# A helical minibinder against guanylate kinase

The binder covers a largely helical surface of guanylate kinase from Sulfobacillus thermosulfidooxidans, edged by short strands and a proline-rich loop. Every structure and outcome here is computed, so the effects on binding, however plausible, remain unmeasured predictions.

Target sequence: MKGHIFILIGPSGAGKTTLANTLHQEGLAHRIVTWTTRSPRPGEAPGRDYIFVTPGQFDAAFHQGDLLEREYLYGTWYGTPIQALSDALHQNHIVLISMGLQGARTIKQRWPSQSTIVAVLPPNPETLYQRLLNRGISDHDLAVRWPVMQQEVNEAQQLADYLIINDALPRAIAELKHIISQQTSKIL

Starting binder sequence: EDEDERNEERKEIMARYFLQMFKLFKKIVKKQFKKNRNKFALKELLREFHKEFKKIFKKFMKKQ

The two are predicted to dock like this:
């Protein structure tokens, strides 16, 4: 197995998907497409952004052992296809995946010397706050959700090997490339 | 040297991040007080958030 897994964690809207897609499109990394039970958002394509499945399909796949891990995040299931990840690690030197904290812990336990966790945060909490408001989350639900987000940010920064503050996308991309270069050269 | 400076910068960034999260939560709760009849429940949310914020923030204010 020749691959190294770079795991992007952090709050929704920090830019994790954009970072991973950019490196994939440039041919620099193989991105793992994960499963989700939510509907596609505008601009998302099946097989590119996620594998969109029903809750029943998801549950069946998990109980059949087809998913390495699953995580329930804000009303939606996410899961990592174990065969796709295993195949990617045999075929590629650099593998990228975006996921939650539980999934990241699972991958780190499974491949401790072949995985690196990178937390990606927006430059300030105001960005997180405005994103939730723009999604139409009620003031009541926001008051309930904000303590959960504080804990998620805290756990992410504690768990991560590296932290990227995504203030400007080109800079965040350069930082991620630098992290990958450091970890890959240590392997060689 | 550059790694120690970067680590100290990140520590400062995270301390400010959590402080800003707390300030924003106070704003969120105040907005709810104006709209919500159950002010006791909102005060409990603020107490619990402040308690957790102090635990997190204290870790960042400790020196090695």
């Amino acid at each position: 197995m020749k691959g190294h897994i770079f795991i992007l964690i952090g709050p929704s809207g920090a830019g994790k998907t954009t970072l991973a897609n950019t490196l994939h499109q440039e041919g620099l990394a193989h991105r793992i497409v994960t499963w989700t039970t939510r509907s596609p958002r505008p601009g998302e394509a099946p097989g590119r952004d996620y594998i969109f499945v029903t809750p029943g399909q998801f549950d069946a796949a998990f109980h059949q052992g087809d998913l390495l891990e699953r995580e329930y995040l804000y009303g939606t299931w996410y899961g990592t296809p174990i065969q796709a990840l295993s195949d990617a690690l045999h075929q590629n030197h650099i593998v990228l995946i975006s996921m939650g904290l539980q999934g990241a812990r699972t991958i780190k336990q499974r491949w401790p010397s072949q995985s690196t966790i990178v937390a990606v945060l927006p430059p300030n909490p105001e960005t997180l706050y405005q994103r939730l408001l723009n999604r139409g989350i009620s003031d009541h639900d926001l008051a309930v959700r904000w303590p959960v987000m504080q804990q998620e940010v805290n756990e992410a920064q504690q768990l991560a090997d590296y932290l990227i503050i995504n203030d400007a996308l080109p800079r965040a991309i350069a930082e991620l490339k630098h992290i990958i270069s450091q970890q890959t050269s240590k392997i060689l | 040297e550059d790694e120690d400076e970067r680590n100290e910068e990140r520590k400062e960034i995270m301390a400010r991040y959590f402080l800003q999260m707390f300030k924003l939560f106070k704003k969120i709760v105040k907005k709810q007080f104006k709209k919500n009849r159950n002010k006791f429940a909102l005060k409990e949310l603020l107490r619990e958030f402040h308690k957790e914020f102090k635990k997190i923030f204290k870790k960042f204010m400790k020196k090695q």

The binder has 64 residues, so all higher residue numbers belong to the target. Its first helix runs from the target's strand residues Leu163 and Ile165, past Pro125 and Trp146, to Asp139. Its second helix lies along the target from Trp146 to Gln157. Each trial mutates the baseline, the best design so far.

## The proline-rich loop and the Trp146 patch

Trial 1 puts glutamine in place of Tyr17 and leucine in place of Phe18, and the binder's predicted hold on the target is weaker. In the baseline, Tyr17 lies against Leu121, Asn124, Pro125 and Val153 and hydrogen-bonds to the Pro122 backbone, while Phe18 covers Gln150, Val153 and Asn154. The variant docks differently, with both new residues beside Trp146. One or both rings probably help set the original placement.

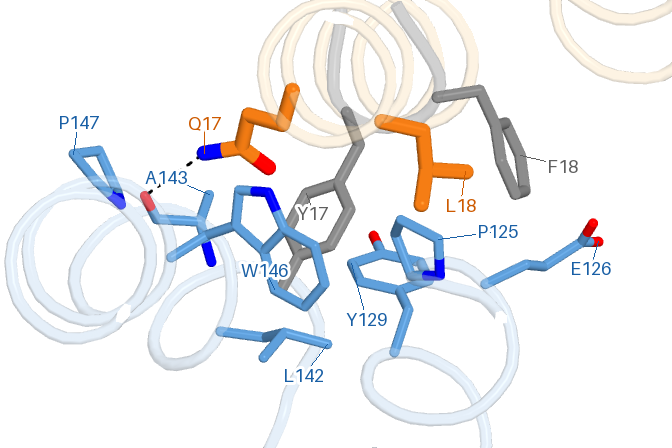
Glutamine and leucine (orange) replace Tyr17 and Phe18 (gray), with target Tyr129, Ala143 and Trp146 (blue) shown and the old binder laid onto the new pose. Throughout, dashed lines are the polar contacts of just the one model drawn; the text follows the consensus of the predictions, so the two can differ.

Trial 2, with leucine in place of Tyr17, alanine in place of Gln20 and threonine in place of Glu52, is predicted to engage the target less strongly than the baseline. The binder shifts again. Leu17 sits by Ala143 and Pro147, position 20 leaves Pro125, and position 52 moves from the edge of Gln150 and Gln151 to Glu126. Leucine may be too small for the ring's site, though its effect is not isolated.

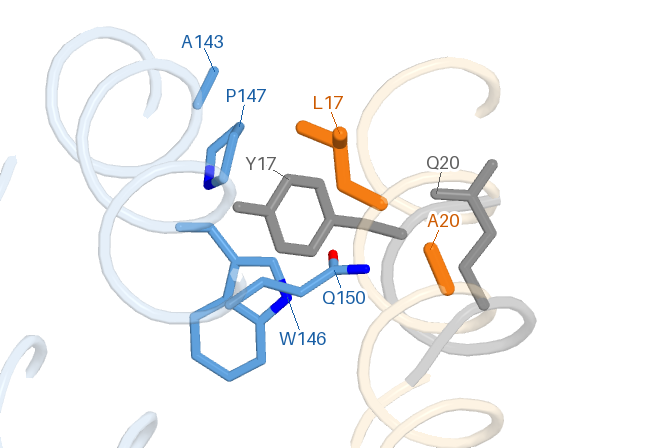
Leucine and alanine replace Tyr17 and Gln20, shown with target Ala143, Trp146 and Gln150 and the old binder laid onto the new pose.

If the binder is given lysine in place of Arg6, histidine in place of Tyr17 and tyrosine in place of Phe53, as in trial 3, it is expected to bind far worse. No reliable complex emerges. Arg6 has no lasting contact in the baseline and Phe53 only grazes Gln150, so suspicion falls on the smaller, more polar ring at position 17.

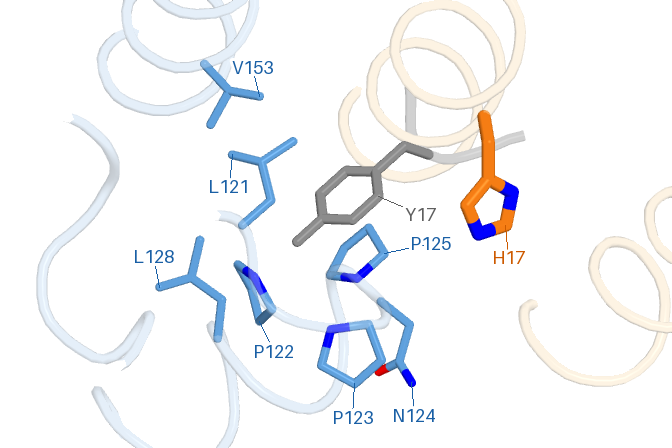
Histidine replaces Tyr17, shown with target Leu121 through Pro125 and Val153.

With valine in place of Phe25 and arginine in place of Phe49 in trial 4, the modelled hold is far weaker. Both baseline rings rest on the target's Trp146 and Pro147, and the variant cannot be placed with confidence. Shrinking one side chain and charging the other plausibly spoils the cover over this nonpolar patch.

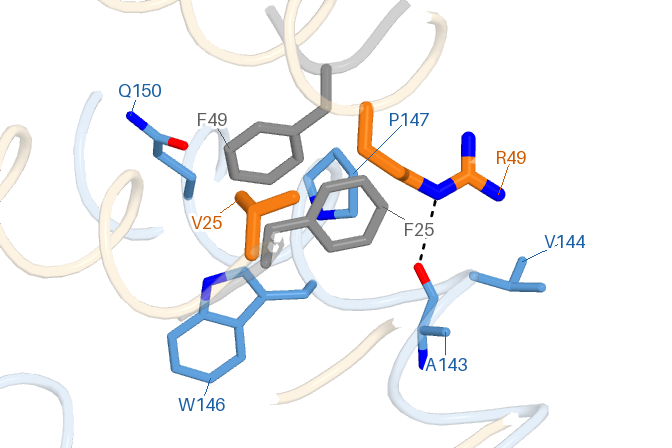
Valine and arginine replace Phe25 and Phe49, shown with target Trp146, Pro147 and Gln150.

Trial 5, with phenylalanine in place of both Ile13 and Tyr17, is predicted to engage the target more strongly than the baseline. Ile13 meets only Ile165, whereas Phe13 also reaches Pro123 and Leu163. Phe17 gives up the hydrogen bond and the Leu121 contact but lies along Pro122 through Pro125 and against Val153. Flat aromatic faces suit proline rings, which may explain the gain. Both mutations are carried forward.

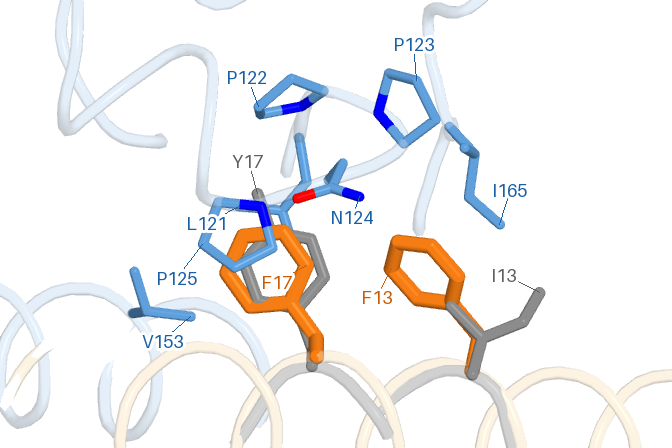
Phenylalanines replace Ile13 and Tyr17 near target Pro123, Pro125, Val153 and Ile165.

Given methionine in place of Phe25 and glycine in place of Asn36 in trial 6, the binder is expected to bind better. Met25 keeps Trp146 and Pro147 but lets go of Ala143, and loop position 36 has no stable target contact either way. A flexible side chain may fit more easily, or glycine may relax the turn, but the contacts do not decide this. Both mutations join the baseline.

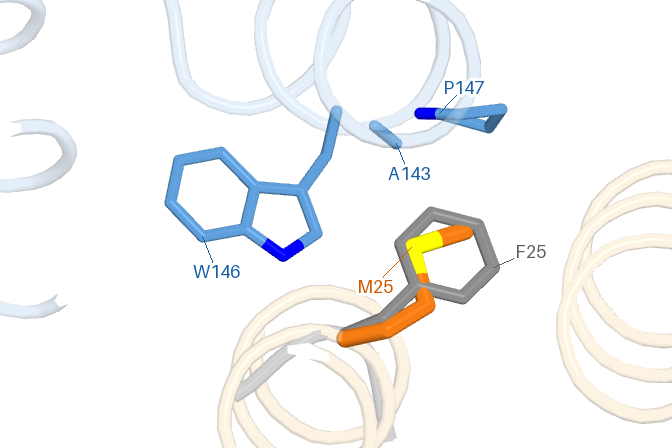
Methionine replaces Phe25 beside target Trp146 and Pro147.

## The second helix and the flanks of the interface

With leucine in place of Phe22, methionine in place of Leu42 and isoleucine in place of Phe60 in trial 7, the computed hold is stronger. Met42 settles against the target's Ala143, which Leu42 only brushes. Ile60 loses the old ring's contact with Gln157, and position 22 stays off the interface. Methionine's reach is a possible cause, though it is not tested alone. All three mutations are kept.

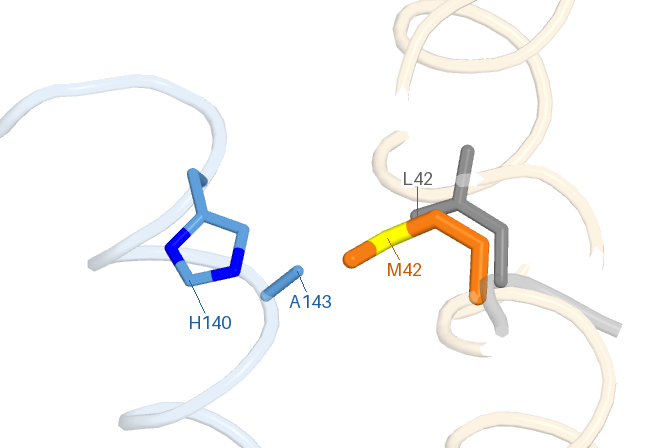
Methionine replaces Leu42 near target His140 and Ala143.

Trial 8, with tryptophan in place of Glu9, histidine in place of Phe53 and arginine in place of Lys63, is predicted to engage the target about as strongly as the baseline, which stands. Positions 9 and 63 make no lasting contact before or after, and either ring at 53 merely skims Gln150, so there seems little to gain or lose.

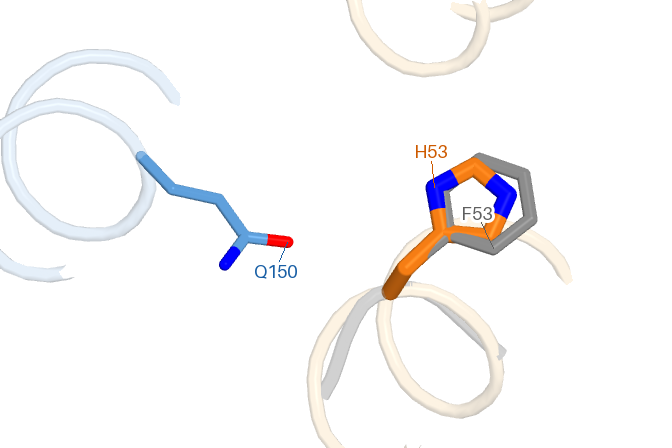
Histidine replaces Phe53 near target Gln150.

Given lysine in place of Asp4 and isoleucine in place of Leu24 in trial 9, the binder is expected to bind much as before. Position 4 stays clear of the target. Ile24 keeps Pro125, Tyr129 and Trp146 but loses Glu126, while the binder's Lys27 gains a salt bridge to Glu126 and contact with Tyr129. These changes may offset each other, and neither mutation is kept.

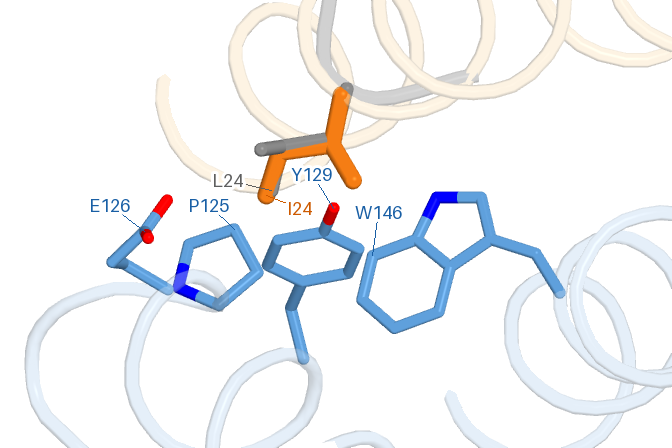
Isoleucine replaces Leu24 among target Pro125, Glu126, Tyr129 and Trp146.

With aspartate in place of Glu52 and phenylalanine in place of Lys59 in trial 10, the predicted hold is far weaker. In the current baseline, Glu52 lies against Gln150 and Gln151 and hydrogen-bonds to the latter, while Lys59 grazes Gln158. Neither replacement keeps a stable contact. The binder's Phe17 also loses Leu128, and Phe18 loses Gln150 and Gln157, although Met21 gains Val153 and Gln32 gains Ala143. This wider loosening may explain the drop, which cannot be assigned to either mutation alone.

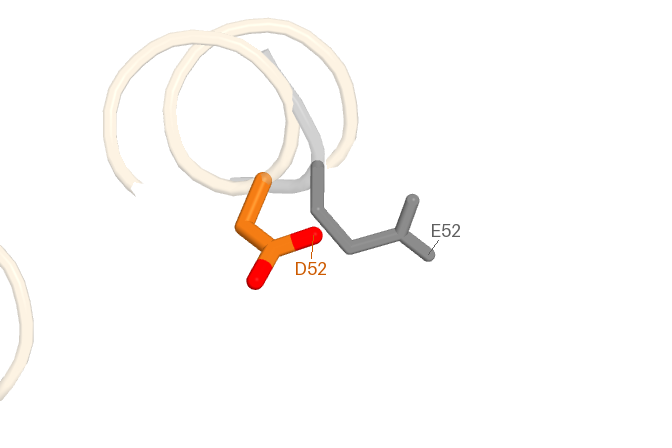
Aspartate replaces Glu52, with the old binder laid onto the new pose and no target residue near enough to draw.

## The strand edge and its surroundings

Trial 11, with phenylalanine in place of Arg10, arginine in place of Lys31 and valine in place of Asn38, is predicted to engage the target far less strongly than the baseline. It yields no dependable placement. In the baseline, Arg10 hydrogen-bonds to the backbone of Gln157 and Ala160 and leans on Leu163, Lys31 pairs with Asp139, and Asn38 brushes His140. Position 31 keeps its charge, but phenylalanine cannot donate hydrogen bonds, making position 10 a reasonable suspect.

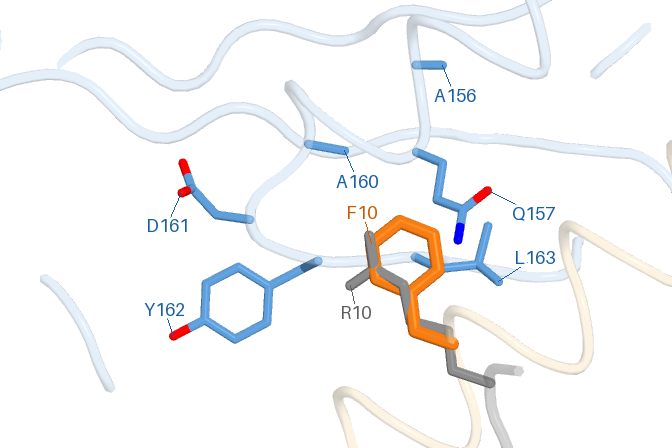
Phenylalanine replaces Arg10, shown with target Gln157, Ala160 and Leu163.

Given tyrosine in place of Arg6, leucine in place of Met14 and aspartate in place of Glu52 in trial 12, the binder is expected to bind about equally well. Tyr6 adds a hydrogen bond to the Leu163 backbone, Leu14 trades Leu121 for Leu163, and Asp52 here keeps the bond to Gln151. The backbone of the binder's Phe49 gains a bond to Gln150, while Arg10 loses its bond to Ala160. The exchanges appear to balance, and the baseline stays.

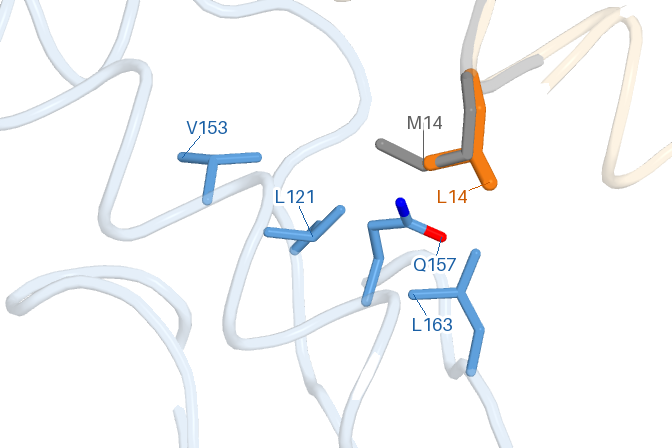
Leucine replaces Met14 near target Leu121, Gln157 and Leu163.

With glycine in place of Gln20 and histidine in place of Phe53 in trial 13, the modelled hold is essentially unchanged. Gln20 rests on Pro125, which glycine scarcely reaches, and position 53 again only skims Gln150. The Gln20 contact seems to contribute little. Neither mutation is retained.

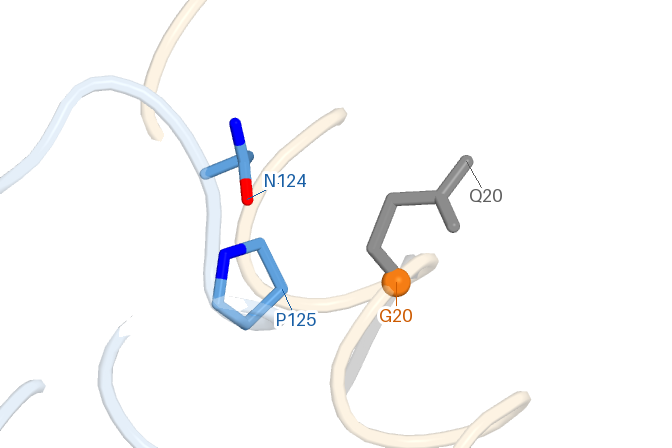
Glycine replaces Gln20 beside target Asn124 and Pro125.

Trial 14, with tyrosine in place of Arg6 and aspartate in place of Glu52, is predicted to engage the target about as strongly as the baseline, which remains. Tyr6 just brushes Tyr162 and Leu163. Asp52 loses the glutamate's packing but bonds to Gln151, and the Phe49 backbone again bonds to Gln150. Aspartate thus seems tolerable, at least alongside Tyr6, pointing to Phe59 or the combination as the trouble in trial 10.

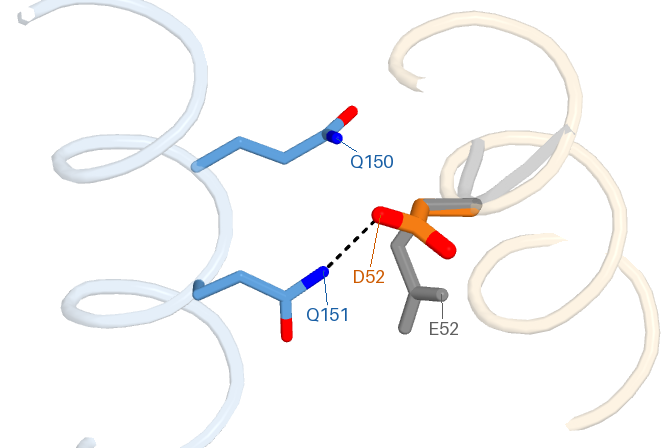
Aspartate replaces Glu52 beside target Gln150 and Gln151.

Given leucine in place of Met14 and methionine in place of Phe57 in trial 15, the binder is expected to bind much the same. Leu14 again swaps Leu121 for Leu163, and position 57 stays off the target. Arg10 loses its bond to Ala160 and Phe18 its contact with Gln157, apparently at little net cost. The baseline is unchanged.

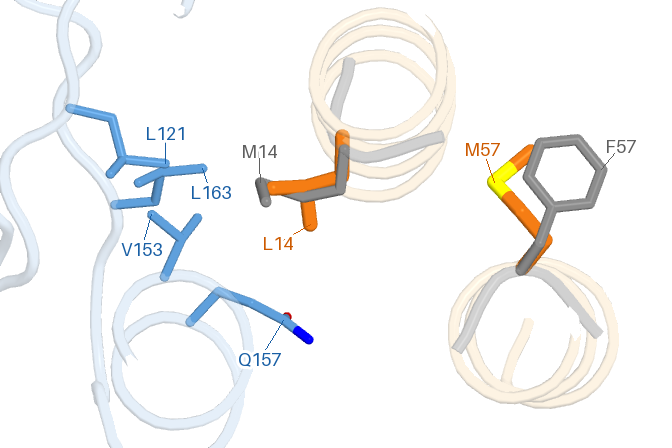
Leucine and methionine replace Met14 and Phe57, shown with target Leu121, Gln157 and Leu163.

With glutamine in place of Arg10 and leucine in place of Asn38 in trial 16, the computed hold is far weaker. Gln10 keeps Leu163 but loses the backbone hydrogen bonds, and Leu38 leaves His140. The binder's Gln32 gains a bond to the Asp139 backbone, but Leu45 parts from Ala143, Phe49 parts from Trp146, and Glu52 loses its bond to Gln151. Arginine's reach may matter, although this trial and trial 11 both also make position 38 hydrophobic.

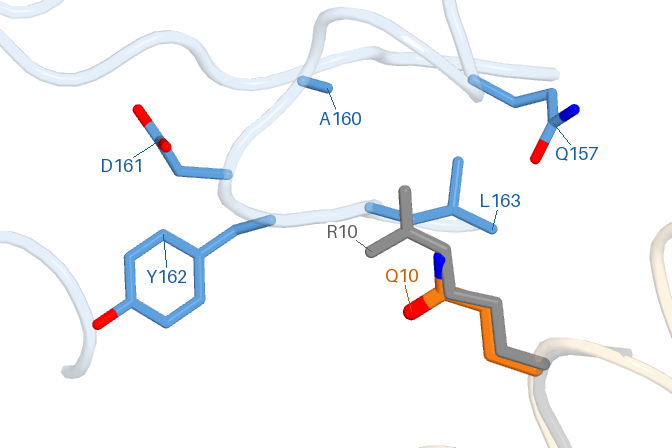
Glutamine replaces Arg10 near target Gln157, Ala160 and Leu163.

## The surface between Tyr129 and Trp146

Trial 17, with proline in place of Leu24, valine in place of Ile28 and glutamate in place of Asn38, is predicted to engage the target far less strongly than the baseline. No trustworthy complex results. Leu24 and Ile28 both cover the target's Tyr129 and Trp146 in the baseline. Proline probably disrupts the helix, valine offers less bulk, and Glu38 might be repelled by the target's Asp139, but these effects cannot be separated.

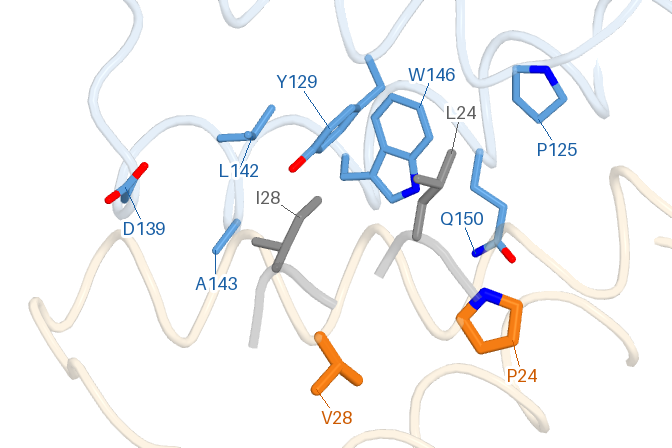
Proline and valine replace Leu24 and Ile28 near target Tyr129, Leu142 and Trp146, with the variant laid onto the earlier design's pose.

## The whole interface

The best design comes from trial 7 and carries Phe13, Phe17, Leu22, Met25, Gly36, Met42 and Ile60. It is predicted to bind far better than the starting design, with a confidently modelled interface.

Final binder sequence: EDEDERNEERKEFMARFFLQMLKLMKKIVKKQFKKGRNKFAMKELLREFHKEFKKIFKKIMKKQ

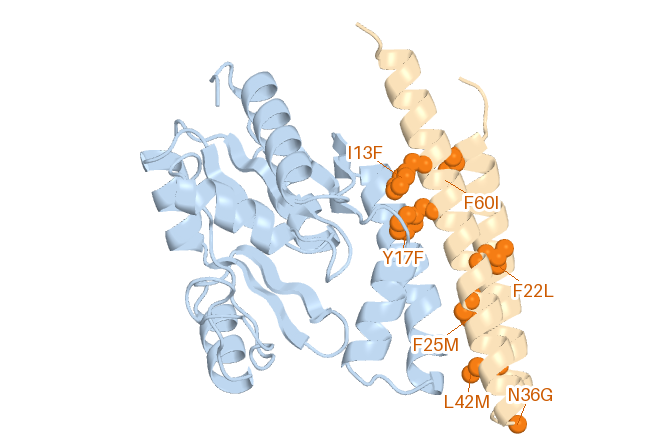
The final complex shows the target in pale blue, the binder in pale orange and side chains that differ from the start as orange spheres.

The predictions favor aromatic rings at binder positions 13 and 17 against the target's proline-rich loop and neighbouring strands, with Phe18 alongside on Val153. Around the target's Trp146 they favor hydrophobic side chains at 21, 24, 25, 28 and 49, with Met42 reaching Ala143. Polar contacts frame this core: Arg10 bonds to the target backbone, an acidic residue at 52 bonds to Gln151, and Lys31 and Lys35 pair with Asp139.

Positions 4, 6, 9, 20, 53, 57 and 63 appear tolerant, as do 14 and 24 for similar hydrophobic residues. Although every mutation comes in company, the predictions argue against smaller or more polar residues at 17, valine at 25 with a charge at 49, replacing Arg10 while making 38 hydrophobic, Phe59 together with Asp52, and proline within the first helix.